# Mutating a nanobody against a Staphylococcaceae AMP-binding protein

The target was an AMP-binding protein from Staphylococcaceae, possibly a single domain of it.

Target sequence: MKDIVYSLIENEKNYPDQIAIRHNDETINYRELNQYTNRLAELIKDSQSPLIVYGHMSPYMIVGMLASLKAGCGYVPIDVSMPEDRISSIIEKVEPDYTLNTTESLLDIKHNHIFDLNIFNDMDTS

Starting nanobody, numbered sequentially along the chain: QVQLVESGGGLVQAGGSLRLSCTASGYTFDDLDAAWYRQAPGKERELVAAIIFNILIIYADSVKGRFTISRDNTKNTVSLQMDSLKPEDTAVYYCNAWFFDYEDLTMQNFWGQGTQVTVSS

This is the structural model for those sequences.
């Protein structure tokens, strides 16, 4: 896992404008990947539990995973297809401080601060 | 219990090709992330390629354009197509996979036994 993070840091350094992730019409280059993961890692840096990463085959699932590795808290991936009772059981066990919701669906998780993708909106223009 | 089995290694002349395969049992690659690593004698293990969430593909600079990682979930395999092989590609190649175990709330990490690739000049 840490070798993967090191490889991505080297790629951002060497190929910042090259596409790192492509899925359907969604793309993230290495510069954006580093910026987004650093932003989220800072937001979750005080987490006492793994980051919940909720979605399905979004480039932002990878952003959540990498941010949690940078922050040192780890992550729990939850796919949108997972039954709600299973999700609830996982949440009760994990007791997450934070969730990244990569979908457009409303997600209500007890005792959790939920980030949506708008936390990334101003990074390239601010 | 997850077990990973590599196949496809062997001896090949420089400029040749090999295809490595990694098959999982006890779990499906649908829920796994996977990577290929290699270790040459006297050197540290290095990442060769990874496929994460089926959408992030990473290659080491030394293999970009020559190696292709792919996944076939119907066969529960991850493959590494190695073209334009060079003597410096000689190493033991290891399949690595990981998944989140919802019972233990931990990331589980698994390694295959390795398969030897030897590229002669």
């Amino acid at each position: 896992m840490k070798d993967i993070v090191y490889s991505l840091i080297e790629n951002e350094k060497n190929y910042p404008d090259q596409i790192a992730i492509r899925h359907n019409d969604e793309t993230i280059n290495y510069r954006e990947l580093n910026q987004y993961t650093n932003r989220l890692a800072e937001l979750i840096k005080d987490s006492q539990s793994p980051l919940i990463v909720y979605g399905h085959m979004s480039p932002y699932m990878i952003v959540g995973m990498l941010a949690s590795l940078k922050a040192g808290c780890g992550y729990v991936p939850i796919d949108v297809s997972m039954p709600e009772d299973r999700i609830s059981s996982i949440i009760e066990k994990v007791e997450p401080d934070y969730t990244l919701n990569t979908t457009e669906s409303l997600l209500d998780i007890k005792h959790n601060h939920i980030f949506d993708l708008n936390i990334f909106n101003d990074m390239d223009t601010s | 219990q997850v077990q990973l089995v590599e196949s496809g290694g062997g001896l090949v002349q420089a400029g040749g090709s090999l295809r490595l395969s990694c098959t999982a049992s006890g779990y499906t690659f649908d829920d796994l992330d996977a990577a290929w690593y290699r270790q040459a004698p006297g050197k540290e293990r290095e990442l060769v390629a990874a496929i994460i969430f089926n959408i992030l593909i990473i290659y080491a600079d030394s293999v970009k354009g020559r190696f292709t990682i792919s996944r076939d979930n119907t066969k529960n395999t991850v493959s590494l197509q190695m073209d334009s092989l060079k003597p410096e590609d000689t190493a033991v190649y290891y399949c690595n996979a990981w998944f989140f175990d919802y019972e233990d709330l931990t990331m589980q990490n698994f390694w295959g036994q390795g398969t030897q690739v030897t590229v002669s000049s």

Every structure and binding call here was predicted by computer, not measured.

## I52L and L105G

In the starting nanobody, the first incumbent, I52 of CDR2 packed against the target's I4 and M65, while L105 of CDR3 rested on its K93 and V94. Mutating them to leucine and glycine didn't appreciably move predicted binding, so the incumbent stayed.

L52 kept the same partners. G105 only grazed K93, but the binder's E103 backbone gained a hydrogen bond to that lysine, perhaps offsetting the loss.

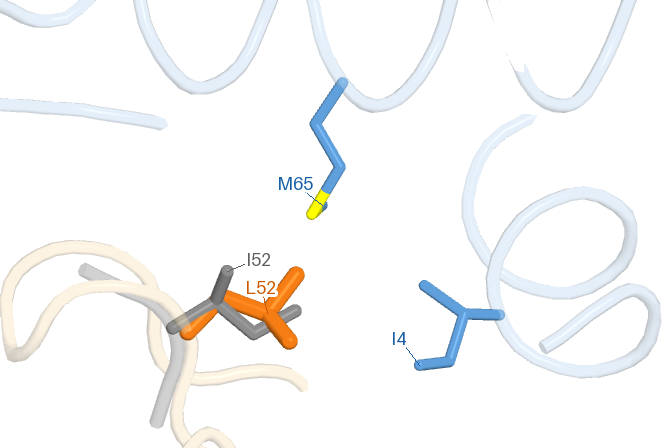
I52L beside target I4 and M65, with the old side chain gray, the new one orange and target residues blue. Here and below, any dashes link polar atoms that lie close in one sampled model; the discussion ignores those that don't recur across predictions.

## I55V, F100G and E103V

Binder I55 sat among the target's I21, H23, M57 and I62, F100 covered its V76 and P77, and E103 just brushed K93. The sequence containing I55V, F100G and E103V was predicted to bind far more loosely.

No reliable pose emerged. Trimming hydrophobic side chains in both CDR2 and CDR3 may have left too little to anchor the nanobody.

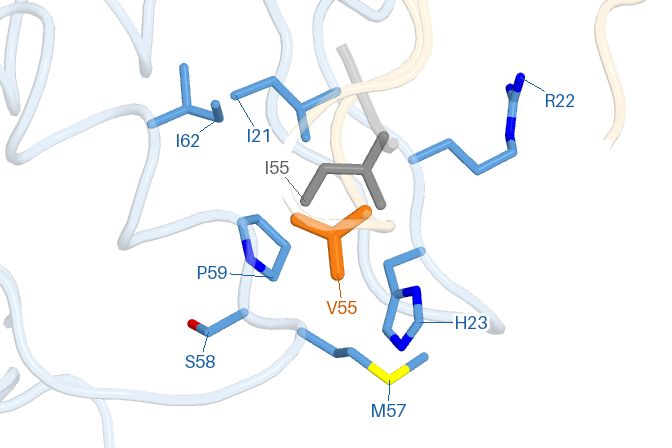
I55V with target I21, H23, M57 and I62.

## W98S and Y102A

Binder W98 lay against the target's M1 and I4. Y102 packed on target P77, M82 and I90 and hydrogen-bonded to the P77 backbone. Under W98S and Y102A, modelled binding was worse.

S98 made no lasting contact, A102 retained only I90, and binder M107 lost target Y75. The small replacements probably left hydrophobic surface uncovered.

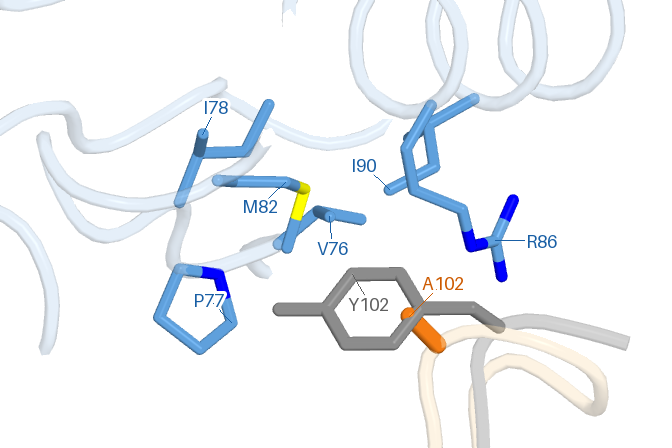
Y102A with target P77, M82 and I90.

## F53L, L56I and Y102F

Binder F53 touched the target's M61, I62 and M65, L56 touched L8 and I62, and Y102 held the P77 backbone. These conservative swaps were worth a look, because together they impaired predicted binding.

L53 lost M65, and I56 traded L8 for I21. F102 still packed on M82 and I90, but without a hydroxyl it could not make the hydrogen bond, a plausible cost. Binder D61 also came near the like-charged target E10.

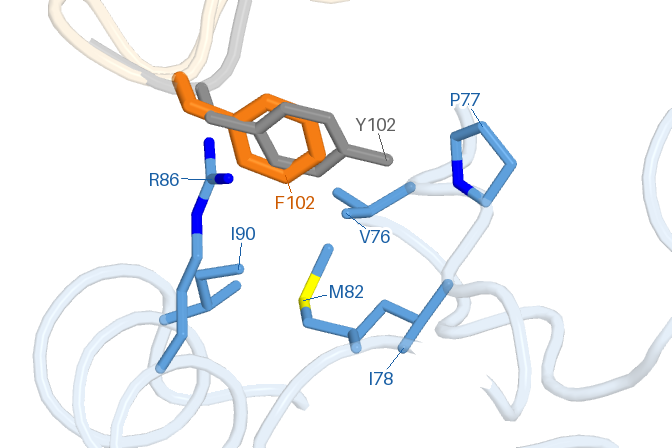
Y102F with target P77, M82 and I90.

## I52P and F100G

Binder I52 contacted the target's I4 and M65, and F100 its V76 and P77. The mutant carrying I52P and F100G bound far more loosely in the prediction.

It had no trustworthy pose. Proline can distort a strand and glycine offers no side chain to pack. Both mutants with F100G lost their pose, though neither isolated it.

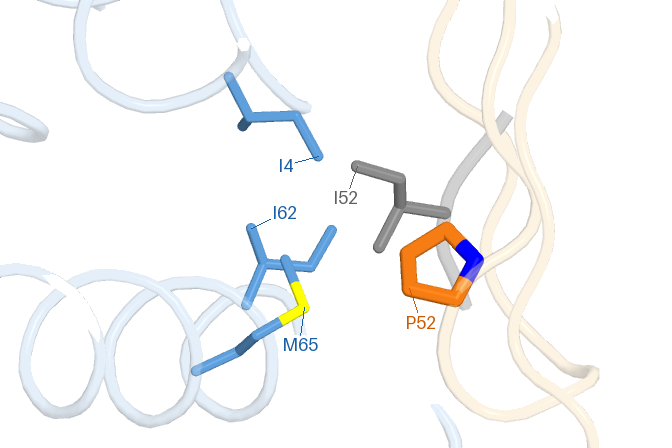
I52P with target I4, I62 and M65.

## W98Y and M107H

In CDR3, W98 touched the target's M1 and I4, and M107 leaned on its Y75. With W98Y and M107H, computed binding was better, and this mutant became the incumbent.

Y98 kept only M1. H107 preserved the packing on Y75 and added a hydrogen bond to its backbone. That bond may have helped, but the mutations arrived together.

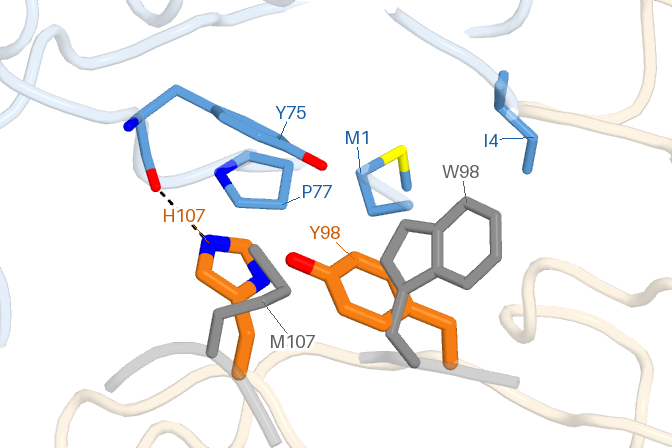
W98Y and M107H with target M1, I4, Y75 and P77.

## F53R and I57M

The incumbent's F53 spanned target M61, I62, M65 and P77, whereas I57 had no consistent partner. Changing them to arginine and methionine impaired predicted binding.

R53 held only I62, M57 of the binder merely skimmed target Y30, and binder I52 lost I4. The likely cost was hydrophobic packing given up with little in return.

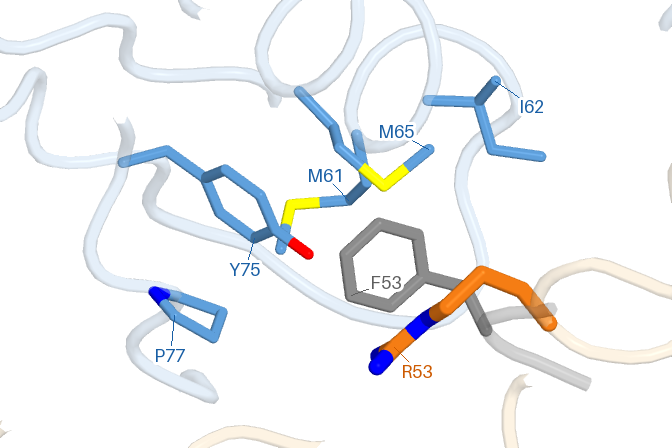
F53R with target M61, I62, M65 and P77.

## D33V, I52F and N54I

Binder D33 grazed the target's M1, I52 packed on I4, I62 and M65, and N54 rested on M57. The sequence containing D33V, I52F and N54I was expected to bind more loosely, and the incumbent stood.

V33 packed on M1 and F52 additionally reached L66. However, I54 left target M57, binder F53 lost M61, and binder I58 lost I4. Those losses may have outweighed the gains.

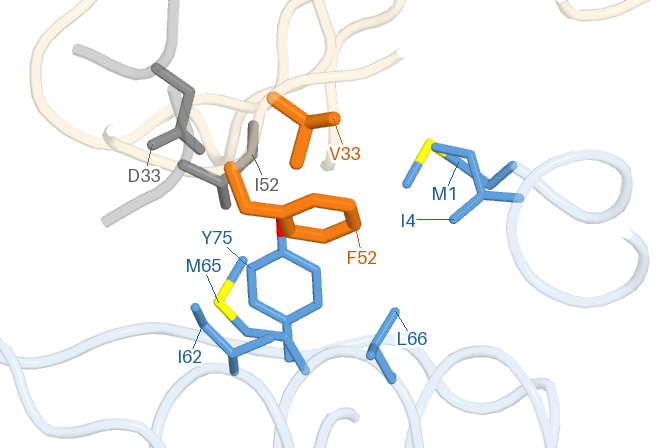
I52F and D33V with target M1, I4, I62, M65 and L66.

## Y98W, L105G and H107R

Binder Y98 touched the target's M1, L105 its K93 and V94, and H107 both packed on and hydrogen-bonded to Y75. Under Y98W, L105G and H107R, predicted binding was worse.

W98 regained I4, but neither G105 nor R107 kept a stable contact. Since L105G had been tolerated in the first mutant, losing Y75 seemed the likelier problem.

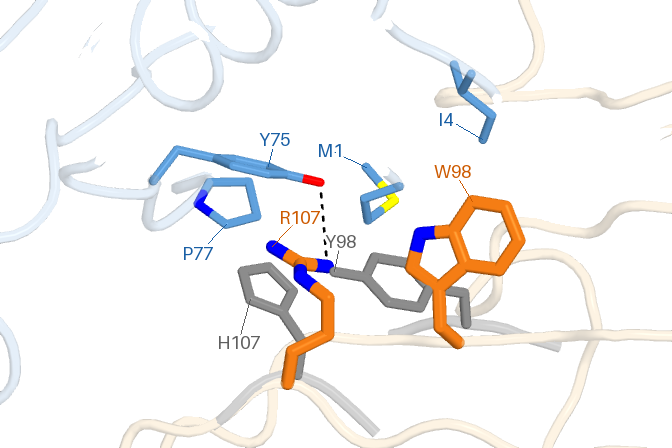
Y98W and H107R with target M1, I4, Y75 and P77.

## Y102L and H107D

Binder Y102 and H107 hydrogen-bonded to the target backbone at P77 and Y75, respectively, and packed alongside. Replacing them with leucine and aspartate severely impaired modelled binding.

Both bonds vanished. L102 touched only I90, and D107 had no regular partner. CDR3 had probably lost much of its hold on this target strand.

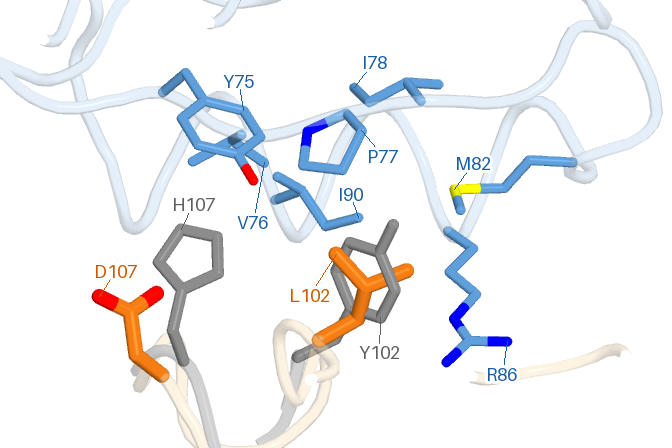
Y102L and H107D with target Y75, P77, M82 and I90.

## F53R, L56F and Y98M

Binder F53 covered the target's M61, I62, M65 and P77, L56 touched L8 and I62, and Y98 touched M1. The sequence containing F53R, L56F and Y98M was predicted to bind more tightly and became the incumbent.

F56 settled among target I4, A20, I21, L33, I62 and L66. R53 packed on M61 and I62 and hydrogen-bonded to the backbone of target H56, while M98 made no persistent contact. Filling that hydrophobic pocket with a ring was the most plausible gain, although no mutant tested it alone.

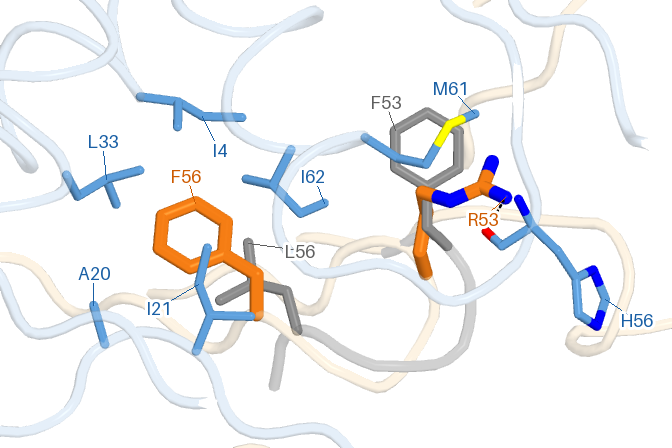
L56F and F53R with target I4, A20, I21, L33, H56, M61 and I62.

## D33P, I52F and R53L

Binder D33 now had no settled contact, I52 packed on the target's I4, I62 and M65, and R53 held H56, M61 and I62. Under D33P, I52F and R53L, computed binding was better, making this the next incumbent.

F52 added L66, L53 packed on I62 and M65, and P33 lightly touched Y75. In the framework, Y37 and E44 picked up target M1, with E44 hydrogen-bonding to its backbone. Hydrophobic side chains likely suited the helix bearing I62 and M65. Still, I52F and leucine at 53 had each appeared in weaker mutants, so context seemed to matter.

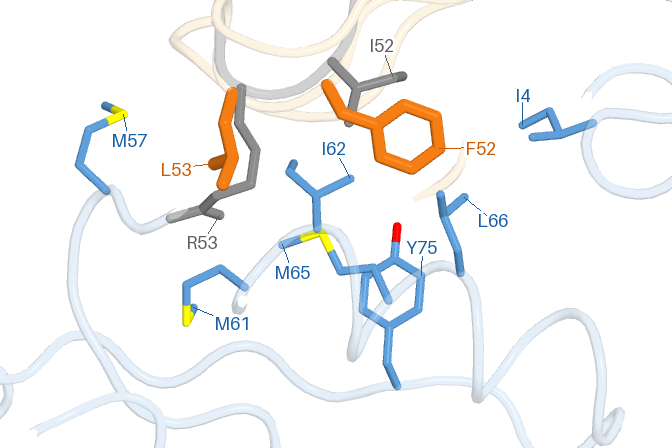
I52F and R53L with target I4, M61, I62, M65 and L66.

## I55L, L105I and H107W

Binder I55 nestled among the target's I21, H23, M57 and I62, L105 touched K93, and H107 contacted P50 and Y75. This trio was worth a look, because it greatly impaired predicted binding.

L55 lost I21 and I62, and the framework let go of M1. I105 added V94, and W107 kept the Y75 hydrogen bond while trading P50 for P77. With CDR3 still engaged, isoleucine's particular shape at 55 may have been what was missed.

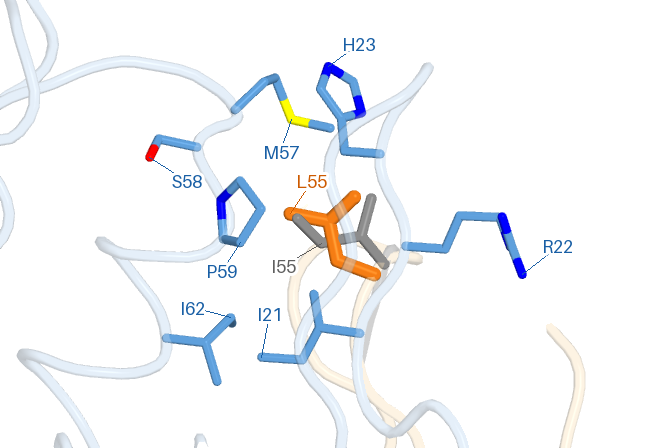
I55L with target I21, H23, M57 and I62.

## L53F, F56Y and F100I

Binder L53 touched the target's I62 and M65, F56 filled the pocket around L33, and F100 rested on V76. The mutant with L53F, F56Y and F100I bound far more loosely in the model.

The contacts explained this poorly: Y56 kept its partners, and F53 and I100 gained some, although the framework lost M1. One possibility is that tyrosine buried an unpaired hydroxyl in a greasy pocket.

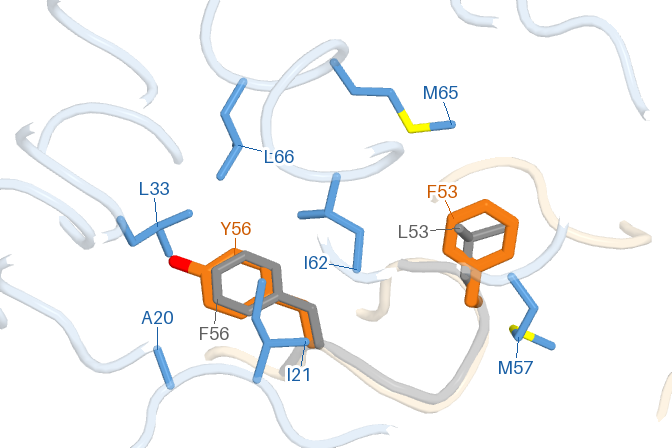
F56Y and L53F with target A20, I21, L33, I62, M65 and L66.

## A50I and H107L

The binder's small A50 packed on target I4, and H107 sat against P50 and Y75. With A50I and H107L, predicted binding was far worse.

The pose shifted. I50 met S7 and L8 instead, L107 touched Y75 without a hydrogen bond, and the framework contacts with M1 disappeared. Isoleucine may have been too bulky for the space beside I4.

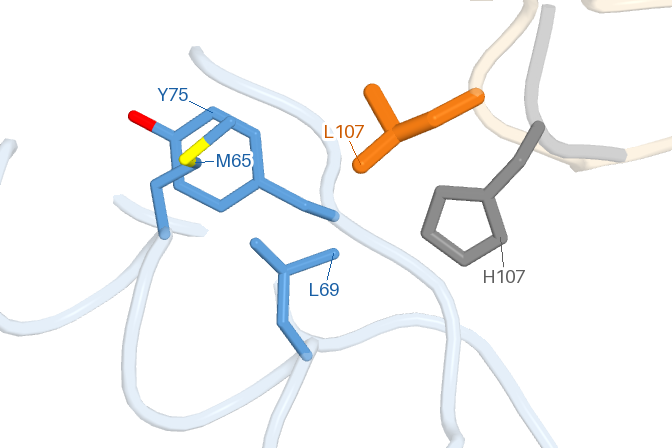
H107L with target M65, L69 and Y75, the old binder overlaid on the new pose.

## D31W, I55P and I58F

Binder D31 skimmed the target's M57, I55 occupied its site by I21 and H23, and I58 packed on S7 and L8. Introducing D31W, I55P and I58F sharply impaired computed binding.

The nanobody moved again and its framework lost M1. W31 found M61 and P77, but P55 kept only H23, and F58 scarcely reached N11 and Y30. Disrupted CDR2 packing was the probable cause.

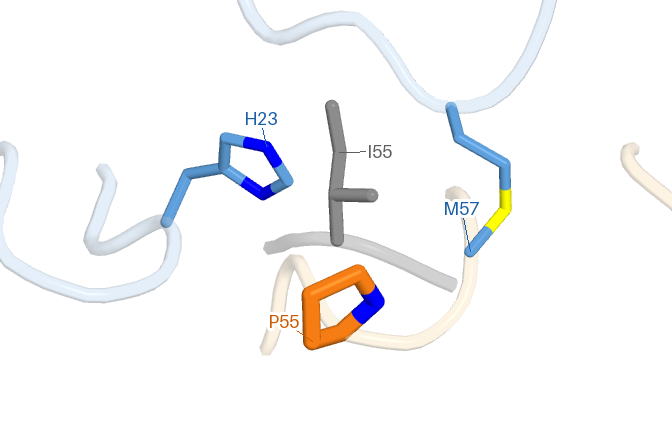
I55P with target H23 and M57, the old binder overlaid on the new pose.

## P33D and H107M

Binder P33 lay at the edge of target Y75, while H107 packed on P50 and Y75 and bonded to the Y75 backbone. The sequence containing P33D and H107M was predicted to bind about as tightly, so the incumbent remained.

M107 kept only the Y75 packing, but D33 formed its own hydrogen bond to Y75. Either that compensated, or the histidine's bond was dispensable here.

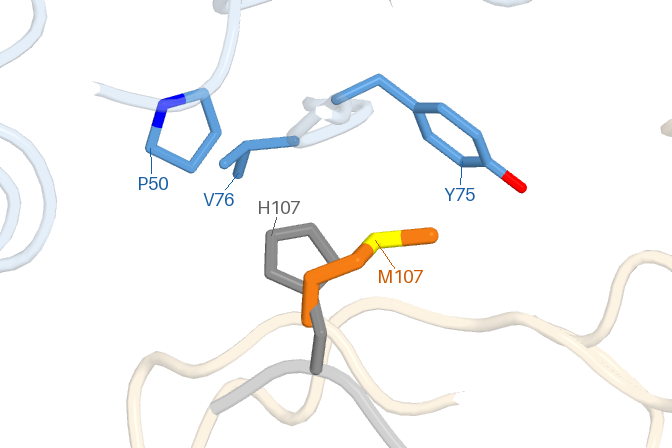
H107M with target P50, Y75 and V76.

## The final nanobody

The best design was the incumbent produced by D33P, I52F and R53L. Relative to the start it carried D33P, I52F, F53L, L56F, W98M and M107H, and it was predicted to bind far better, with a confidently modelled interface.

Final sequence: QVQLVESGGGLVQAGGSLRLSCTASGYTFDDLPAAWYRQAPGKERELVAAIFLNIFIIYADSVKGRFTISRDNTKNTVSLQMDSLKPEDTAVYYCNAMFFDYEDLTHQNFWGQGTQVTVSS

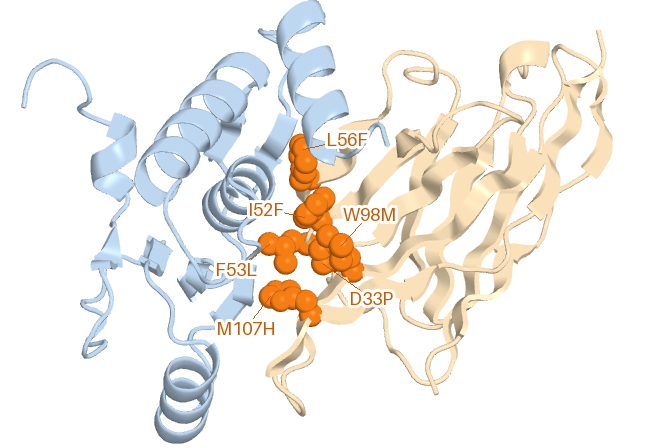
The final complex, with the target pale blue, the binder pale orange and side chains that differ from the start as orange spheres.

## What this target wants

The predictions favor a hydrophobic CDR2. Binder F52 and L53 covered the helix bearing target I62 and M65, F56 filled the pocket by A20, I21, L33 and L66, and I55 fitted between I21, H23, M57 and I62. A small A50 and an aliphatic I58 suited the stretch from target I4 to L8.

In CDR3, they favor F100 on target V76 and a tyrosine at 102, whose ring packed on M82 and I90 and whose hydroxyl could reach the P77 backbone. Histidine or methionine suited 107, against target Y75, while 98 and 105 appeared more forgiving. The framework contributed too: Y37, E44 to L47 and W111 gripped the target's N-terminus, and D61 and K64 hydrogen-bonded to the region from E10 to Q18.

The predictions argue against proline at 52, glycine at 100, any tested replacement of I55 or Y102, tyrosine at 56, bulk at 50 or 58, and charged residues, leucine or tryptophan at 107. Every mutant changed several residues at once, so these preferences remain inferences from combinations.